# Antibody Fv design against H-NS

Target, the DNA-binding protein H-NS from Burkholderiales: MSSYRELMEQKKNLDEQIAKVRKVEAATALAAIRAQIAEFGFTAQEVFPWQEPKKKAPAKYYDAQTGATWSGKGKPPRWIQGKDREAFLIQT

Starting Fv: VH: QVQLQQPGAELVKPGASVKVSCKASGYTFTKSYMYWVKQRPGQGLEWIGRIDPEDDKTNYNQKFKGKATLTVDKSSSTAYMQLSSLTSEDSAVYYCAIRLLINRETNYYWGQGTSVTVSS VL: DIVMTQSQKFMSTSVGDRVSVTCKASQNIDYLLAWYQQKPGQSPKALIYSASKRISGVPDRFTGSGSGTDFTLTISNVQSEDLAEYFCQQLNRLPSTFGAGTKLELK

The two are predicted to dock like this:
Amino acid sequence: MSSYRELMEQKKNLDEQIAKVRKVEAATALAAIRAQIAEFGFTAQEVFPWQEPKKKAPAKYYDAQTGATWSGKGKPPRWIQGKDREAFLIQT
Amino acid sequence: QVQLQQPGAELVKPGASVKVSCKASGYTFTKSYMYWVKQRPGQGLEWIGRIDPEDDKTNYNQKFKGKATLTVDKSSSTAYMQLSSLTSEDSAVYYCAIRLLINRETNYYWGQGTSVTVSS
Amino acid sequence: DIVMTQSQKFMSTSVGDRVSVTCKASQNIDYLLAWYQQKPGQSPKALIYSASKRISGVPDRFTGSGSGTDFTLTISNVQSEDLAEYFCQQLNRLPSTFGAGTKLELK
Repeated sequence: MSSYRELMEQKKNLDEQIAKVRKVEAATALAAIRAQIAEFGFTAQEVFPWQEPKKKAPAKYYDAQTGATWSGKGKPPRWIQGKDREAFLIQT
Repeated sequence: QVQLQQPGAELVKPGASVKVSCKASGYTFTKSYMYWVKQRPGQGLEWIGRIDPEDDKTNYNQKFKGKATLTVDKSSSTAYMQLSSLTSEDSAVYYCAIRLLINRETNYYWGQGTSVTVSS
Repeated sequence: DIVMTQSQKFMSTSVGDRVSVTCKASQNIDYLLAWYQQKPGQSPKALIYSASKRISGVPDRFTGSGSGTDFTLTISNVQSEDLAEYFCQQLNRLPSTFGAGTKLELK
């Protein structure tokens, strides 16, 4: 009869094994995909026909130290995290 | 030519309120926060708070909550700071100010200051 | 609140000298610091933003340096018009606090 602790340890070990196997199998699959792309000369658009390069949203924030910009959408870059965002705000 | 125009002086009695104006020109009023700063002789500069004229959101220094109230009138491009329950500790010069970051350049603009005198 | 300390209230200098005004933050503010000059009867005038970047029109003899907690405004070849009070301000977190100031005086 396995204790709660023993079952949790077994789960952790299995999760680790799954991650290792998945990584190897994904790398093999990706290599095969890349080989076929090279063999037939597929373009990125042909491989991902629904995906177009997205236009960048206009910059809302500017970091004077690095010259970096950010649209204000999505995950904030590290240079603005935890800081008063108005200090970086662009006026047009 | 960016300008922030403030009245020069206000003389008020203890316990009263005063509303200090700051009329902005030379930039798009709704695109920059308006800051307010207190200066007493020998005590330096104290950040009071700011208001976003776009949506009226404010941030106050905790020290000035209940003392200062920031508002804007978009139609006249004018910001206001009301000081309530005046005491001698409120006698100071009060500035409005903005920061503009345009074309990768930062510039700061300050009003000339309003001298508020609270006298019994 | 972040405390900004300018340890020298007064500094004496002569025209042509090099002088350094210091400012220390009570916690890391990265490079989010501005320097101001104020003459009697006038509003503050910004000199430096982002610790080291000169505001347009400010003479080259004004330079800012530092990051984190320790910051310096250096005035090389001091001119008589540079005799004023100098303040730092942090813009990292609200409230956006100022140092108490350093008066630059003529010997």

Binder residues carry the prefix H: for the heavy chain or L: for the light chain, and target residues have no prefix. Numbering is sequential along each chain and follows no antibody scheme. All structures and binding effects here were predicted by a model, and none was measured.

The site combined two target segments, one beginning at Tyr62 and the other spanning roughly Lys83 to Gln91. At the start, H:Tyr35, H:Arg50 and H:Arg99 converged on Glu86, while CDR-H3 lay against Tyr62, Ile90 and Gln91. The light chain covered Asp63 to Gln65, along with Lys83, Asp84 and Phe88. Each variant was built from and compared with the incumbent, the best design up to that point.

## The Lys83 to Leu89 stretch

L:L32S put a small polar residue in place of a CDR-L1 leucine that rested against Lys83 and Phe88. Predicted affinity decreased relative to the starting design, which remained the incumbent. The variant could not be placed reliably on the target. Serine probably offered too little nonpolar surface for the phenyl ring and the lysine's aliphatic stem.

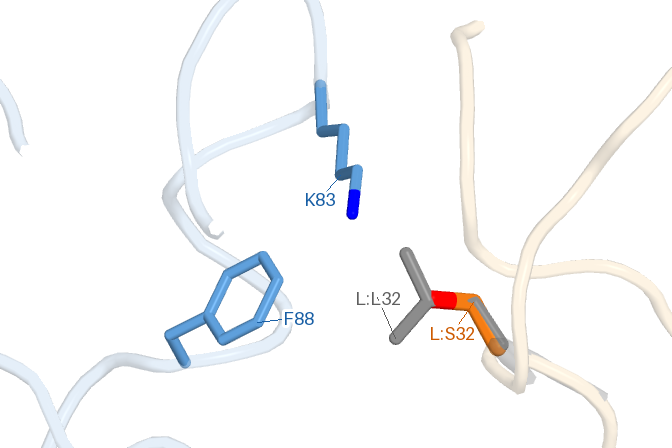
L:L32S overlaid on the earlier pose, with the old side chain in gray, the new one in orange and target residues Lys83 and Phe88 in blue. The close-ups each come from a single predicted structure, whose polar contacts are dashed; the text goes by what most predictions agree on, which may be fewer bonds.

H:Y33H exchanged the CDR-H1 tyrosine lying against Glu86 and Leu89 for a smaller ring. The computed outcome was flat for binding, and the tyrosine stayed. Histidine still met Glu86 but no longer reached Leu89, suggesting that the latter contact contributed little.

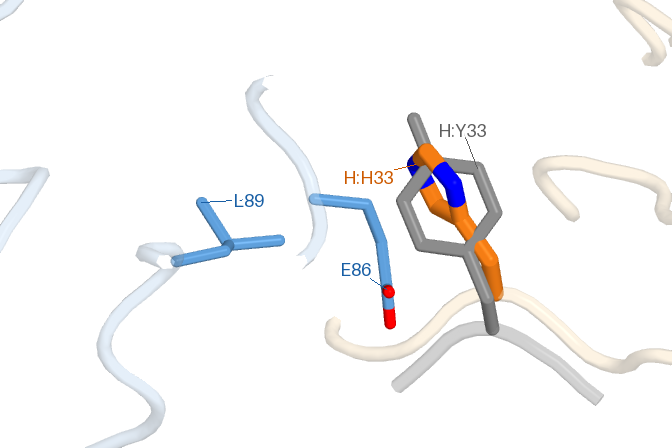
H:Y33H beside Glu86 and Leu89.

H:Y33S removed the ring entirely from the same position over Glu86 and Leu89. It was expected to leave the strength of the complex about unchanged, and the incumbent stood. Serine hydrogen-bonded to Glu86, but that glutamate lost its salt bridge with H:Arg99 and now lay near the negative charge of H:Asp52. The gain and the costs may have cancelled.

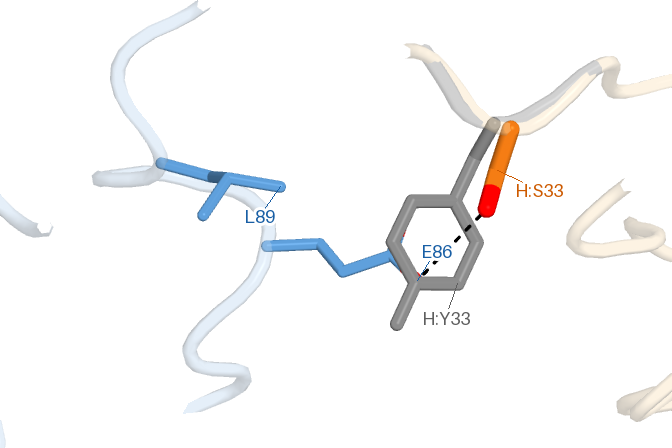
H:Y33S with Glu86 and Leu89.

H:Y33N, H:R50N and H:R99I came together. Besides the tyrosine on Glu86 and Leu89, they replaced H:Arg50, salt-bridged to Asp84 and Glu86, and H:Arg99, which engaged both the charge and the backbone of Glu86. This variant was predicted to be less able to bind and was dropped. No dependable pose emerged. Removing two positive charges from an acidic patch was a plausible cause, although the three effects could not be separated.

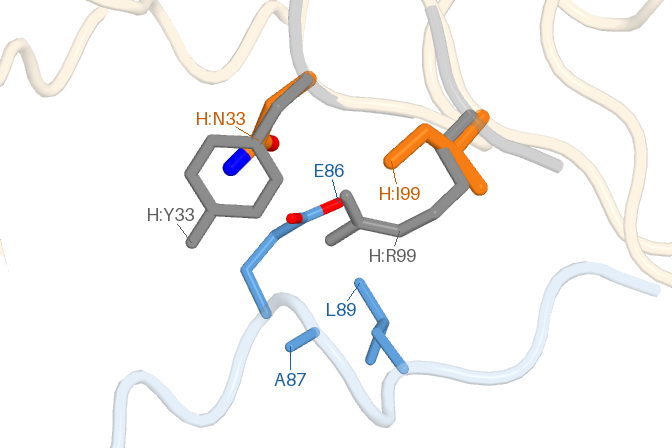
H:R99I and H:Y33N overlaid on the earlier pose, near Glu86, Ala87 and Leu89.

L:N92D altered a CDR-L3 asparagine whose backbone hydrogen-bonded to that of Asp84. In modelled binding it underperformed the incumbent and was not kept. Its placement on the target was uncertain. Aspartate can make the same backbone bond, so the penalty may have come from bringing a negative charge close to Asp84.

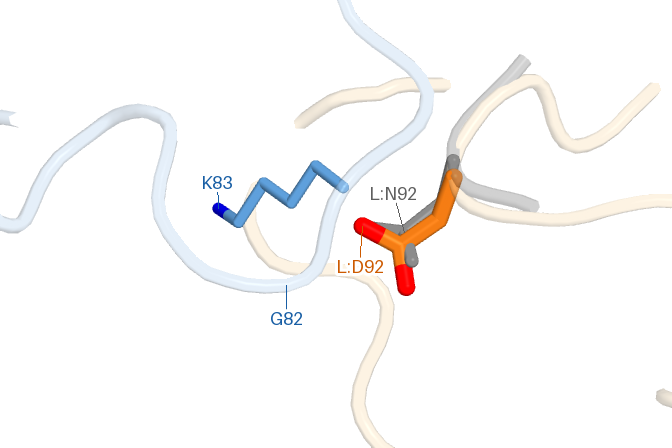
L:N92D near Gly82 and Lys83.

L:L32F and L:N92S enlarged the residue against Lys83 and Phe88 and shortened the one paired with the Asp84 backbone. Together they were predicted to destabilize the complex, and both were discarded. The model settled on no clear binding arrangement. Phenylalanine may have crowded its neighbors, or serine may have supported the loop less well, but neither was tested alone.

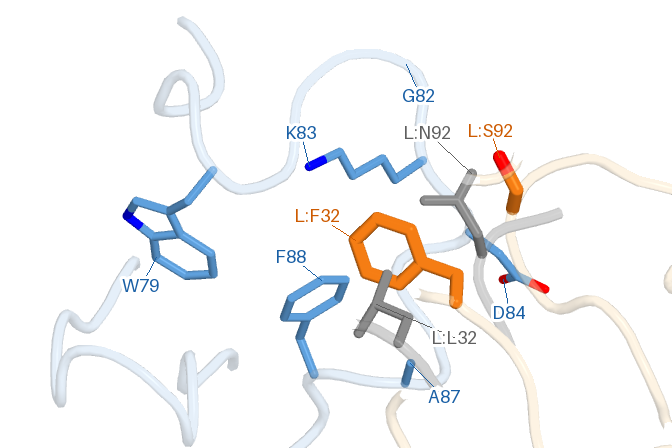
L:L32F and L:N92S among Trp79, Lys83, Asp84, Ala87 and Phe88.

## The light-chain contacts with Ala64 and Lys83

L:S50M and L:K53F changed two CDR-L2 residues, a serine that only grazed Ala64 and a lysine that lay against it. Predicted affinity increased, and the pair became part of the incumbent. L:Met50 reached Ala87 and Phe88, while L:Phe53 covered Ala64 and Gln65. The loop now spanned both target segments and probably buried more nonpolar surface, though the credit could not be divided between the substitutions.

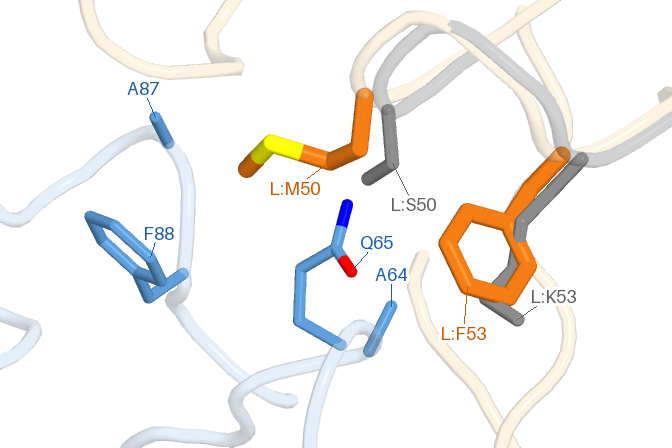
L:S50M and L:K53F with Ala64, Gln65, Ala87 and Phe88.

L:D30G removed the CDR-L1 side chain that lay along Lys83 and formed a salt bridge with it. The computed outcome was strongly negative for binding, so the aspartate was retained. The variant had no trustworthy pose. Loss of the charge pair was the likeliest reason, and glycine may also have loosened the loop.

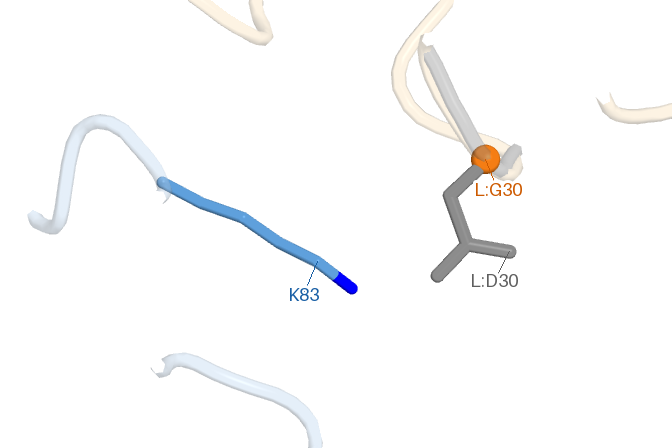
L:D30G overlaid on the earlier pose, beside Lys83.

## CDR-H3 and the surface around Ala87

H:L100Q placed an amide where a CDR-H3 leucine had leaned on Gln91. It was expected to strengthen the complex and was carried forward. The glutamine only brushed Gln91, however, and the backbone hydrogen bond from H:Lys31 to Gln91 disappeared. These contacts did not explain the gain.

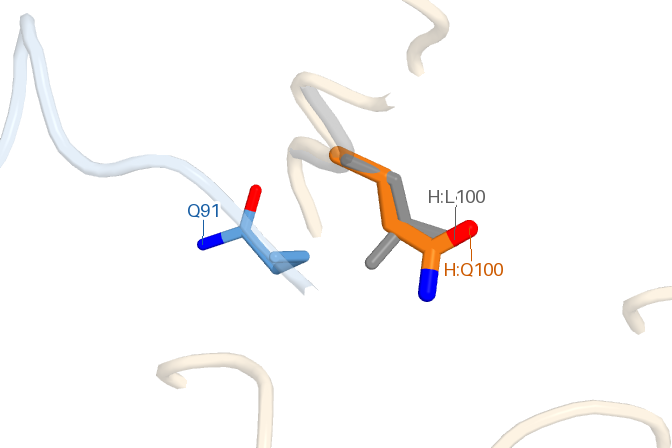
H:L100Q next to Gln91.

L:M50I and L:R93L replaced the methionine on Ala87 and Phe88 and a CDR-L3 arginine in marginal contact with Gly82. The variant was predicted to be far less able to bind, and the incumbent stood. The Fv could not be positioned with confidence. Isoleucine, shorter and branched near the backbone, may have fitted poorly where methionine had reached, but the loss of the arginine could also have mattered.

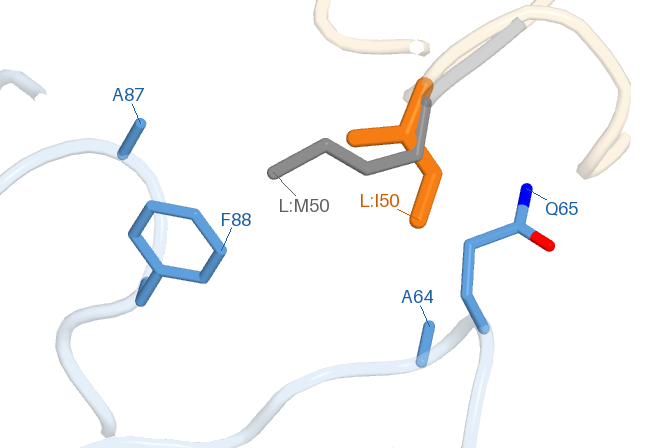
L:M50I with Ala64, Gln65, Ala87 and Phe88.

H:R104I replaced a CDR-H3 arginine that, in the incumbent, lay against Tyr62 and hydrogen-bonded to both that tyrosine and the Gly67 backbone. It fell short of the incumbent in predicted binding and was set aside. Isoleucine kept the packing but made neither bond, and L:Tyr49 lost its hydrogen bond to the Ala87 backbone. Nonpolar contact alone seemed a poor substitute for arginine's long, polar reach.

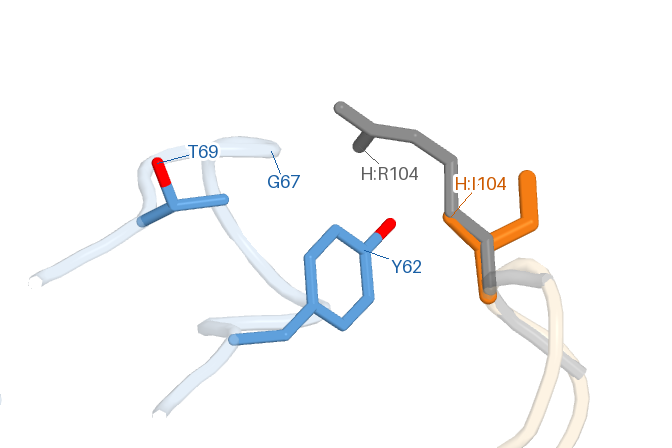
H:R104I near Tyr62, Gly67 and Thr69.

H:Y33S returned alongside H:L101M and L:L91Y. H:Tyr33 had rested on Glu86 and Leu89. H:Leu101 had touched Tyr62, Leu89 and Ile90 while bonding to Gln91 through its backbone, and L:Leu91 in CDR-L3 had scarcely reached Asp84 and Ala87. The set was predicted to stabilize the complex, and all three substitutions entered the incumbent.

H:Met101 kept Tyr62, Ile90 and the Gln91 bonds, trading Leu89 for Phe88. L:Tyr91 settled against Ala87, H:Ser33 hydrogen-bonded to Glu86, and H:Lys31 regained its bond to Gln91. Meanwhile, Glu86 lost its H:Arg99 salt bridge and its packing with H:Tyr35, and again lay near H:Asp52. The L:Tyr49 bond to Ala87 also went. Because H:Y33S alone had been neutral earlier, the new packing on Ala87 and Phe88 was a plausible source of the gain, but neither of the other substitutions was isolated.

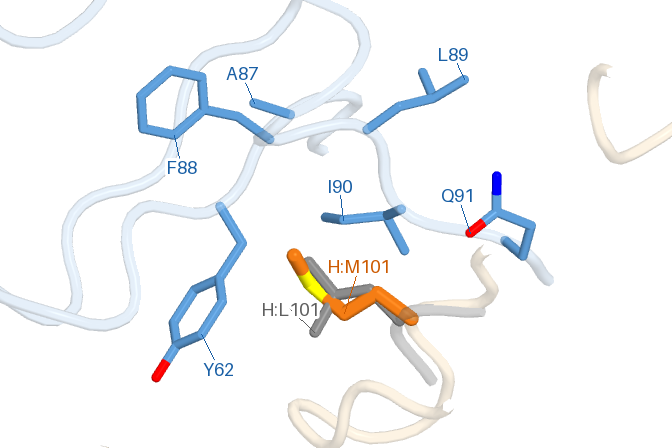
H:L101M among Tyr62, Phe88, Leu89, Ile90 and Gln91.

## The acidic patch, Phe88 and the periphery

H:R50H shortened the CDR-H2 arginine that formed salt bridges with Asp84 and Glu86 and lay against the latter. Predicted affinity decreased sharply, and the arginine stayed. No reliable complex was obtained. Histidine is mostly uncharged at neutral pH and probably could not span the two carboxylates. The loss may have been harder to absorb with the H:Arg99 salt bridge already gone.

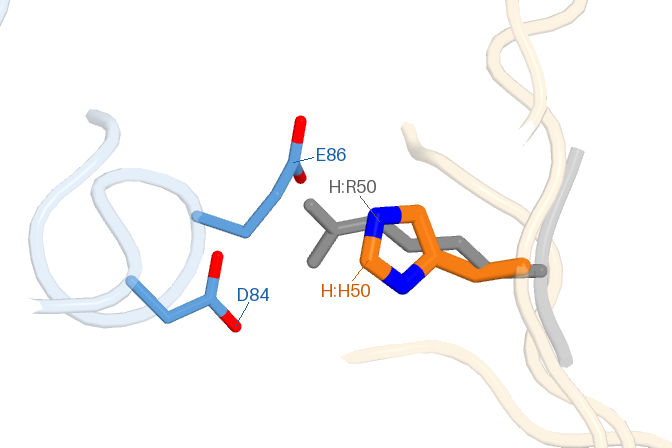
H:R50H with Asp84 and Glu86.

L:L32V trimmed the leucine against Lys83 and Phe88 by one carbon. The computed outcome was positive for binding, and the variant became the incumbent. Valine made only glancing contact with Lys83, Ala87 and Phe88, but L:Met50 gained packing on Ala87 and L:Asn92 on Lys83. The H:Lys31 bond to Gln91 was lost again.

A compact nonpolar residue may have let its neighbors close in, whereas serine was perhaps too small and polar and phenylalanine too bulky. Those two had been tried in the starting design, however, and phenylalanine only with a second substitution.

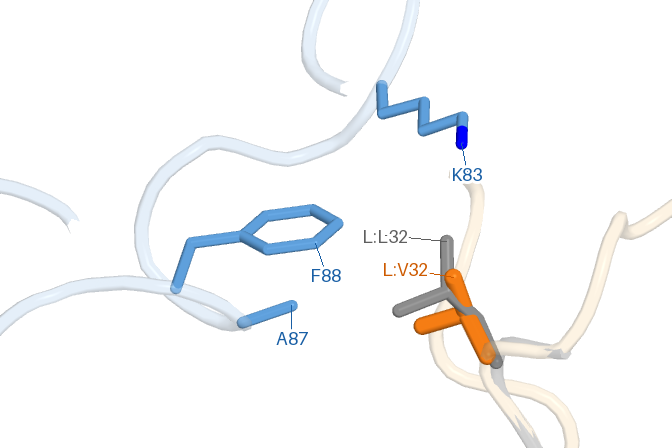
L:L32V beside Lys83, Ala87 and Phe88.

H:E105T removed the charge from a CDR-H3 position that had no consistent contact with the target. It left the predicted stability of the complex about unchanged and was not adopted. Threonine made no lasting contact either, which probably accounted for the lack of effect.

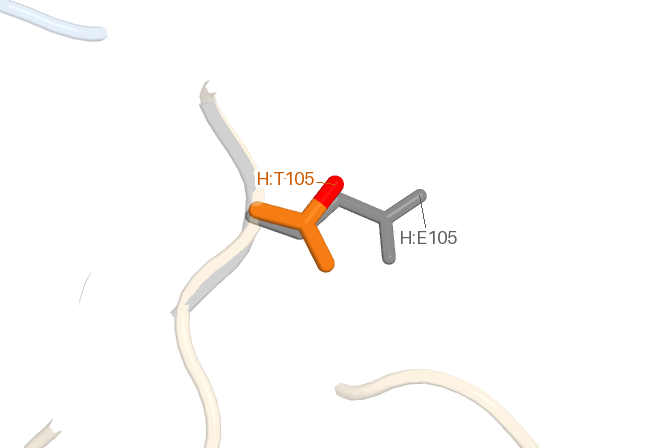
H:E105T, with no target residue near enough to be drawn.

## The whole interface

The best design overall carried H:Y33S, H:L100Q, H:L101M, L:L32V, L:S50M, L:K53F and L:L91Y. Its predicted binding was far better than that of the starting Fv, and confidence in its modelled interface was moderate.

Final Fv: VH: QVQLQQPGAELVKPGASVKVSCKASGYTFTKSSMYWVKQRPGQGLEWIGRIDPEDDKTNYNQKFKGKATLTVDKSSSTAYMQLSSLTSEDSAVYYCAIRQMINRETNYYWGQGTSVTVSS VL: DIVMTQSQKFMSTSVGDRVSVTCKASQNIDYVLAWYQQKPGQSPKALIYMASFRISGVPDRFTGSGSGTDFTLTISNVQSEDLAEYFCQQYNRLPSTFGAGTKLELK

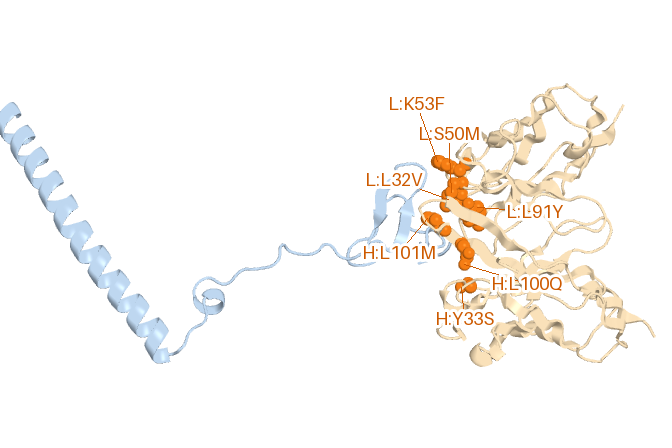
The final complex, with the target in pale blue, the binder in pale orange and the side chains that differ from the start as orange spheres.

The predictions favored complementary charges along Lys83 to Glu86. The clearest cases were H:Arg50, spanning Asp84 and Glu86, and L:Asp30, paired with Lys83. H:Tyr35 also hydrogen-bonded to Glu86, while position H:33 accepted tyrosine, histidine or serine. Beside Tyr62, the long polar H:Arg104 was preferred to isoleucine. Backbone bonds from H:101 to Gln91 and from L:92 to Asp84 were present in both the starting and final designs.

Around Ala64, Ala87 and Phe88, the predictions favored flexible nonpolar and aromatic side chains, adopted in groups: L:Met50 with L:Phe53, and H:Met101 with L:Tyr91. Position L:32 did best with compact valine, and H:100 preferred glutamine to leucine for reasons the contacts left open.

The predictions argued against removing the charge at H:50 or L:30, placing an acid at L:92 near Asp84, reducing L:32 to serine, or giving up the hydrogen-bonding side chain at H:104. They also disfavored L:L32F with L:N92S and L:M50I with L:R93L, though each was judged only as a pair.